# An antibody against the loop and sheet of ribosomal protein bS6

A tyrosine on a loop marks one side of the site we are going to examine. Beside it lie a strand carrying arginine, phenylalanine and leucines, and a helix offering polar amides. They belong to bS6, a small ribosomal subunit protein from Candidatus Gottesmanbacteria, and the binder was an antibody Fv. Every structure and effect I describe came from computer prediction, and none was measured.

The target sequence: MRTYELMVVAKPDFPVDDEARRKSLVQDLVGEGVSVDTISVVGKKRLAYEIKKQTEGVYLLATLTGQSIKNAEIQKRANVNASVLRFLLIIKH

The starting design: VH: QVQLVESGGGLVQPGGSLRLSCAASGFTISDAIMSWVRQAPGKGLEWVSAIGNKGGNTYYADSVKGRFTISRDNSKNTLYLQMNSLRAEDTAVYYCARLEDYGINEPTLDVWGQGTLVTVSS VL: QSALTQPASVSGSPGQSITISCTGTSSDVRYLNQVSWYQQHPGKAPKLMIYGVSNRPSGVSNRFSGSKSGNTASLTISGLQAGDEADYYCSSINIFELTTVFGTGTKVEIK

Numbering runs sequentially along each chain. Binder residues are marked VH or VL, and each trial was compared with the reference, the best design up to that point.

## The loop and the neighbouring strand

Trial 1 combined VH Y59->F with VL L98->K. VH Y59 had hydrogen-bonded to the backbone of target A48, while VL L98 had rested against target Y49, our loop tyrosine. For this pair, the prediction was a regression from the reference. The variant could not be placed reliably, so its contacts are unknown. Plausibly, removing a hydroxyl and putting a charge beside an aromatic ring weakened the hold on the loop.

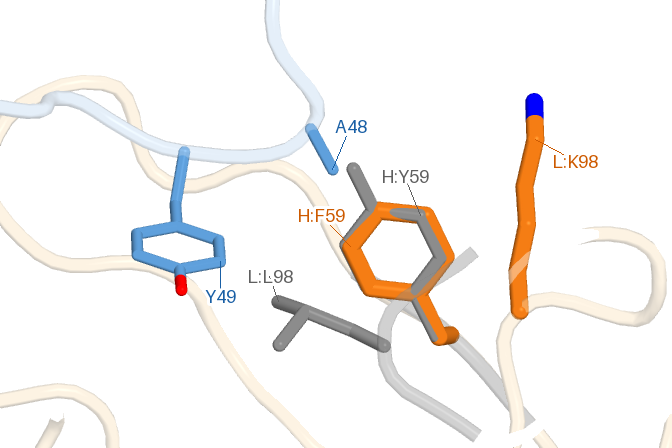
VL L98->K and VH Y59->F near target A48 and Y49, overlaid on the earlier pose, with old side chains gray, new ones orange and target residues blue. The close-ups each come from a single predicted structure, whose polar contacts are dashed; the description keeps to bonds found in a majority of the models.

Trial 2 moved to CDR-H3, with VH D101->I and I104->L. The aspartate had formed a salt bridge with target R86. The isoleucine had nestled among target A78 and V84 through F87, its backbone hydrogen-bonding to target Q75 and N79. Under these swaps, predicted affinity went down. Again there was no dependable pose. Isoleucine cannot make a salt bridge, and leucine branches differently from isoleucine, so either swap could have mattered.

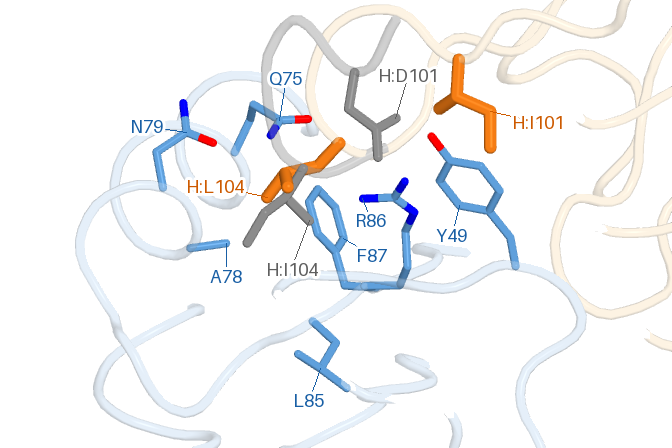
VH I104->L and D101->I, with target Y49, Q75, A78, N79 and L85 through F87.

Trial 3 tried VH I104->F, at that same spot between helix and strand, and VH N105->M, whose asparagine had touched target F87 and hydrogen-bonded to its backbone. Following these swaps, the modelled complex was far less stable. No trustworthy arrangement emerged. The ring may have been too bulky, and methionine lacks a good hydrogen-bonding group.

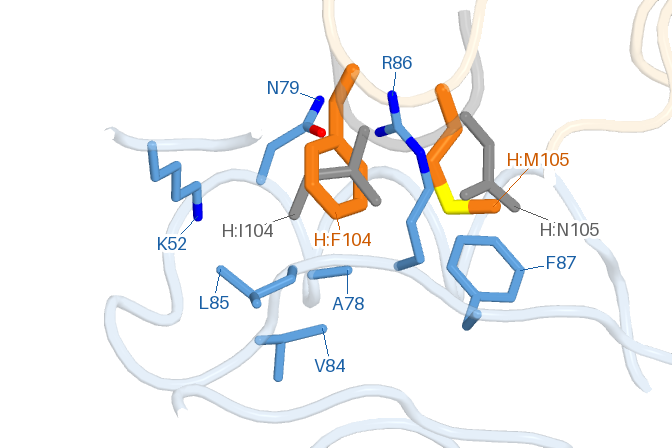
VH I104->F and N105->M, with target K52, A78, N79 and V84 through F87.

Trial 4 paired VH N105->Y with E106->G, replacing the residues that had met target F87 and Q75, respectively. This binder was predicted to underperform the reference. Neither new residue kept a consistent contact. VH I104 lost target N79 and L85, and VH N53 lost its packing against target E50, although new contacts appeared with target Q75, Y49 and A48. I read that as a shifted interface that failed to make up its losses.

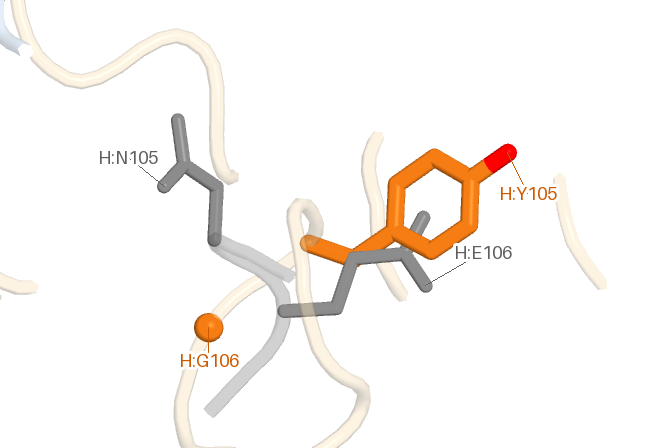
VH N105->Y and E106->G, with the old binder overlaid on the new pose and no target residue close enough to draw.

Trial 5 introduced VH I33->V, in CDR-H1 against target Y49, and VH N105->S, at the hydrogen bond to target F87. The variant behaved as an improved binder in the prediction and became the reference, with both swaps carried forward. Each smaller residue preserved its predecessor's contacts. VH D101 now lay against target Y49, and VL R30 reached target I90. Perhaps the trimming allowed closer seating, but neither swap can take the credit alone.

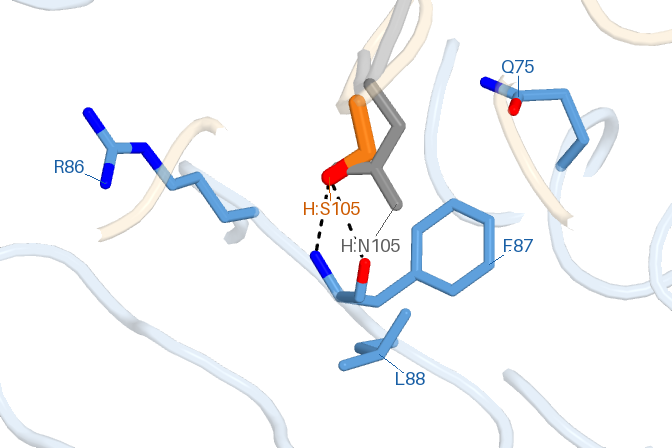
VH N105->S among target Q75, R86, F87 and L88.

## Between the loop and the helix

Trial 6 combined VH Y59->F and D101->Y. In the new reference, VH Y59 had touched target A48 and bonded to its backbone, and VH D101 had both touched and hydrogen-bonded to target Y49. This variant was dropped, as it was predicted to bind far worse. Its pose was too uncertain to read. Losing the hydroxyl while crowding target Y49 with another ring is a possible explanation.

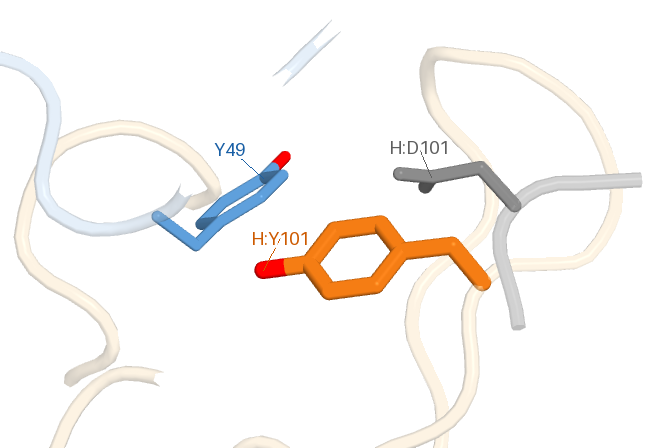
VH D101->Y beside target Y49.

Trial 7 tested VH I104->L with VL I95->S. The VH isoleucine had bridged target helix and strand, while the VL one had lain against target R86 and bonded to it through its own backbone. The computed result was a large regression. Leucine kept target Q75, A78 and L85 and touched V84, but lost N79, R86 and F87. Serine still touched target R86, without the hydrogen bond, and VH D101 lost its packing against target Y49. Side-chain shape probably mattered at one or both positions.

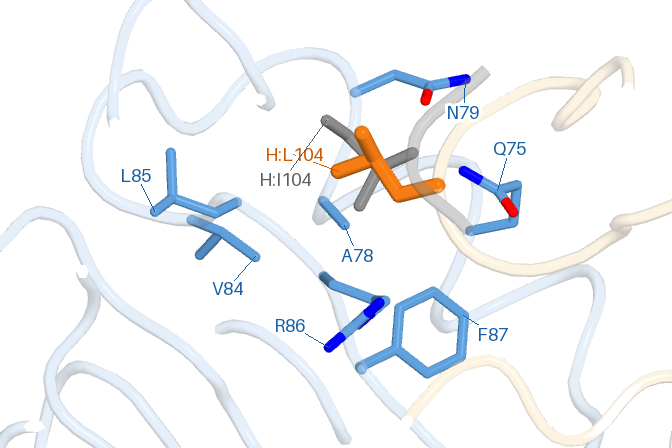
VH I104->L among target Q75, A78, N79 and V84 through F87.

Trial 8 made VH S105->N and E106->Q, where serine had bonded to the backbone of target F87 and glutamate had leaned on target Q75. Under these swaps, predicted affinity held about steady, and the reference stayed. Both amides kept the local contacts, although VL R30 lost target I90 and VL N33 lost a hydrogen bond to the backbone of target L89. Similar polar groups apparently sufficed in this background.

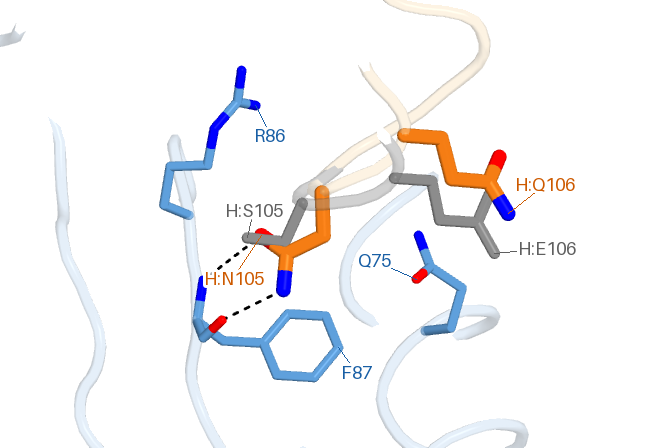
VH S105->N and E106->Q, with target Q75, R86 and F87.

Trial 9 brought VH L99->M and G103->Y. The leucine had only grazed target Y49, and the glycine had brushed target Q75 and N79. Following the swaps, the complex was predicted to be less stable. Methionine settled against target Y49 and tyrosine against target N79, but VH D101 lost its packing on target Y49, and VH I104 lost target L85. The new contacts may have displaced more useful ones.

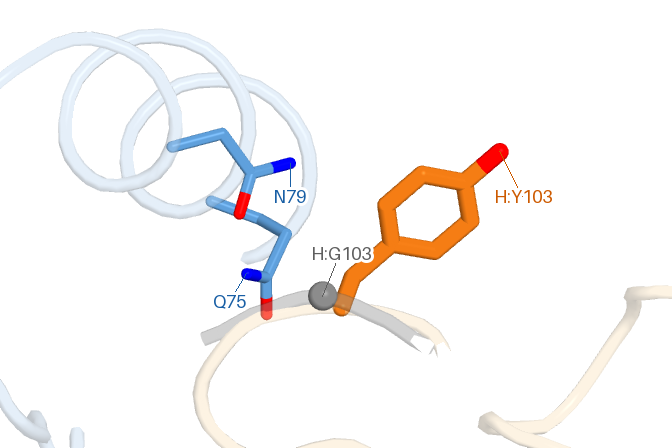
VH G103->Y beside target Q75 and N79.

## The arginines and the edge of the sheet

Trial 10 joined VH G55->R, at a CDR-H2 position with no regular target contact, to VL I95->T, whose isoleucine had contacted target R86. This binder was predicted to outperform the reference and replaced it, so both swaps went forward. Threonine touched target Y49 and R86 and hydrogen-bonded to the latter. Its branched, partly polar side chain seems suited to sitting between a ring and a charge. The new arginine lay near target R46, a like charge, so its contacts explain no gain. The two effects were not separated.

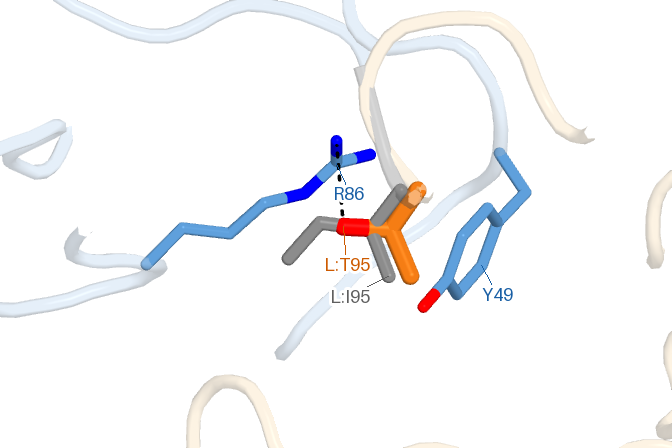
VL I95->T with target Y49 and R86.

Trial 11 combined VH S105->N, at the bond to target F87, with VL Q34->Y, whose glutamine had hydrogen-bonded to target Q75. In the prediction, the variant behaved as a severely compromised binder. Asparagine retained the contacts with target F87, whereas tyrosine lost target Q75 and merely skimmed target F87 and L88. Giving up that link to the helix was a plausible cost.

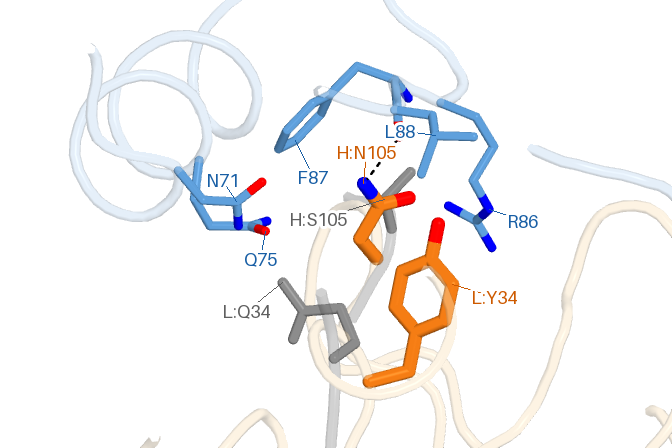
VH S105->N and VL Q34->Y, with target N71, Q75 and R86 through L88.

Trial 12 repeated VH S105->N and E106->Q, facing target F87 and Q75, on the newer reference. The variant was dropped, with far worse predicted binding. Asparagine kept its hydrogen bond but no longer lay against target F87. Glutamine stayed on target Q75, while VH I104 lost target L85 and R86. The same pair had been neutral in trial 8, which suggests that its effect depended on the rest of the binder.

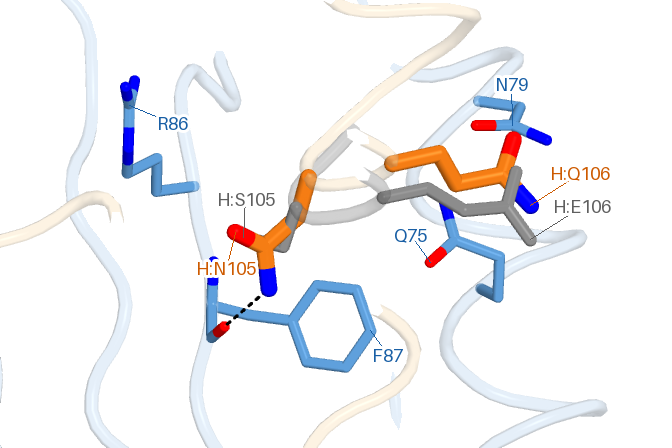
VH S105->N and E106->Q, with target Q75, N79, R86 and F87.

## The residues around the tyrosine and across the strand

Trial 13 changed VH V33->L and VL L98->N, both of which had pressed against target Y49. The prediction was a large regression from the reference, with no reliable placement to inspect. Leucine's different reach, or the loss of a hydrophobic partner on the VL side, may have spoiled the fit around the ring.

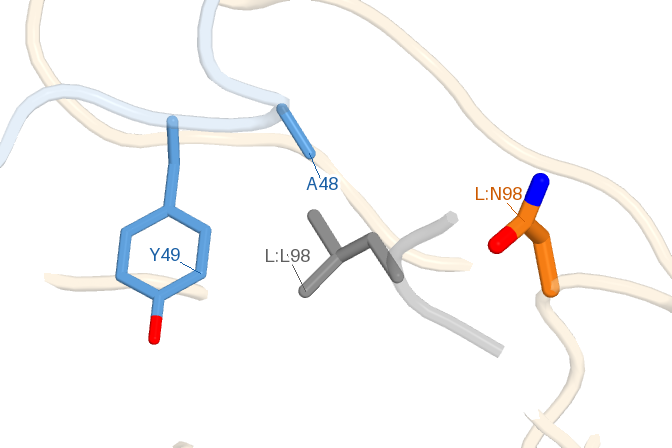
VL L98->N near target A48 and Y49, overlaid on the earlier pose.

Trial 14 paired VH A32->Y, which replaced a residue without a lasting target contact, with VH S105->N at target F87. Under these swaps, predicted affinity fell. Tyrosine found no steady partner either. Asparagine kept both interactions with target F87 and added one with target R86, so the contacts leave the decline unexplained.

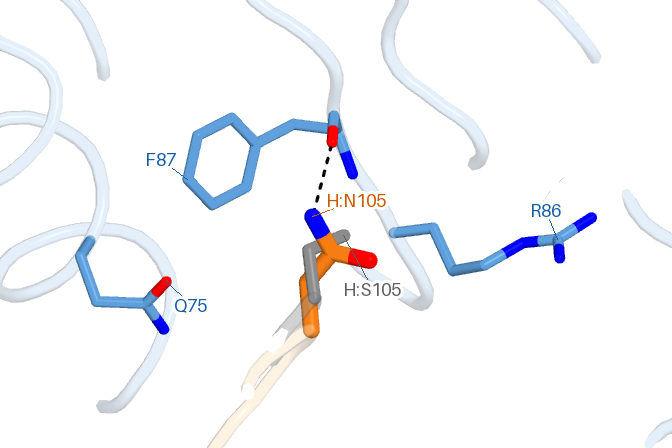
VH S105->N with target Q75, R86 and F87.

Trial 15 used VH D101->E and S105->N. Aspartate had touched and hydrogen-bonded to target Y49, and serine had held target F87. Following these swaps, the modelled complex was less stable. Glutamate kept the hydrogen bond and formed a salt bridge with target R86, and asparagine preserved the contacts with target F87. However, VH positions 101 and 53 both lost their packing against target Y49. That packing may have been worth more than the ion pair.

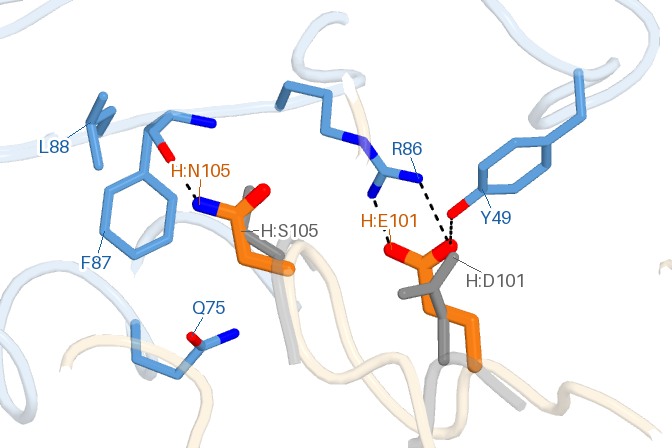
VH S105->N and D101->E, with target Y49, Q75 and R86 through L88.

Trial 16 put VH D101->E together with VL Q34->Y, replacing hydrogen-bond partners of target Y49 and Q75. This binder was predicted to underperform the reference by a wide margin. Glutamate again bonded to target Y49 and R86 without packing against the ring. Tyrosine bonded to the backbone of target F87 and touched target L88. Both variants with this tyrosine lost its position's bond to target Q75 and fared far worse, which implicates the swap without isolating it.

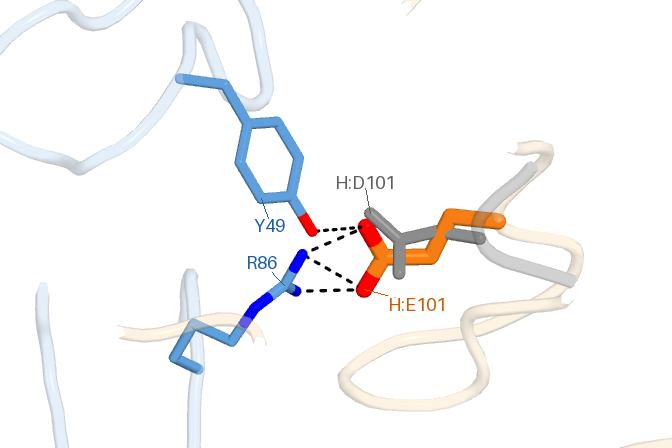
VH D101->E with target Y49 and R86.

Trial 17 tried VH L99->F, where leucine had just reached target Y49, and VL R30->Q, where arginine had lain on target L88. The variant behaved as roughly equivalent in the prediction, and the reference stayed. Phenylalanine rested against target Y49 and VL F96 gained target M7, but VH N53 lost target Y49, and glutamine only brushed target L88 and I90. Gains and losses may have cancelled.

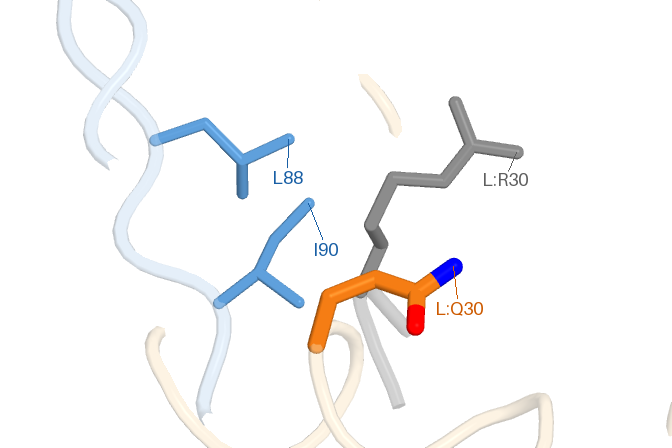
VL R30->Q beside target L88 and I90.

Trial 18 combined VH S105->A, at the bond to the backbone of target F87, with VL L98->I, beside target Y49. This variant was dropped, its predicted binding far worse. Isoleucine kept target Y49 and added target A48. Alanine still touched target F87 but had no hydroxyl to bond with it. The missing bond is the likelier cause, although the altered branching in VL could have contributed.

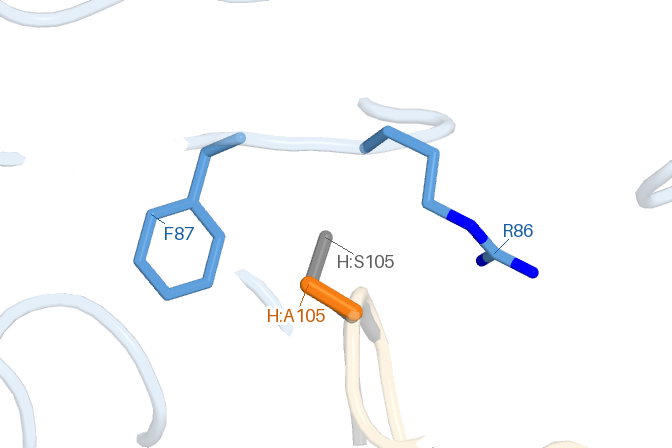
VH S105->A with target R86 and F87.

## The whole interface

The best design came from trial 10 and carried VH I33->V, G55->R and N105->S, plus VL I95->T. It was predicted to bind far better than the start, with moderate confidence in the modelled interface.

Its sequence: VH: QVQLVESGGGLVQPGGSLRLSCAASGFTISDAVMSWVRQAPGKGLEWVSAIGNKRGNTYYADSVKGRFTISRDNSKNTLYLQMNSLRAEDTAVYYCARLEDYGISEPTLDVWGQGTLVTVSS VL: QSALTQPASVSGSPGQSITISCTGTSSDVRYLNQVSWYQQHPGKAPKLMIYGVSNRPSGVSNRFSGSKSGNTASLTISGLQAGDEADYYCSSINTFELTTVFGTGTKVEIK

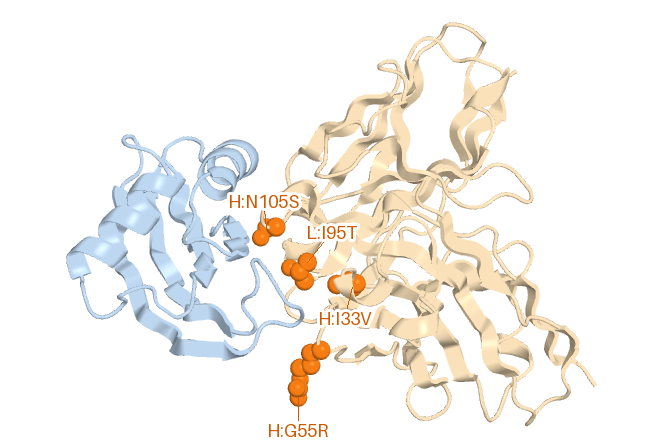
The whole final complex, with the target pale blue, the binder pale orange and side chains that differ from the start as orange spheres.

So what did this target want? Since swaps always came in pairs, these preferences remain inferences. Around target Y49, the predictions favored compact hydrophobic partners, VH V33 and VL L98, with the short acid VH D101 against the ring. They also favored keeping VH Y59, whose hydroxyl could reach the backbone of target A48, and a branched polar VL T95 between target Y49 and R86.

Across the helix and strand, they favored isoleucine at VH 104, a small hydrogen-bonding serine at VH 105 for the backbone of target F87, and glutamine at VL 34 for target Q75. VH E106 and VL R30 and F96 supplied further packing.

The changes to avoid, as far as the predictions went, were bulky side chains at VH 101 and 103 through 105, a ring at VL 34, and charged or polar replacements at VL 98. New contacts, even a salt bridge, were no guarantee of a predicted gain when existing packing or hydrogen bonds were given up.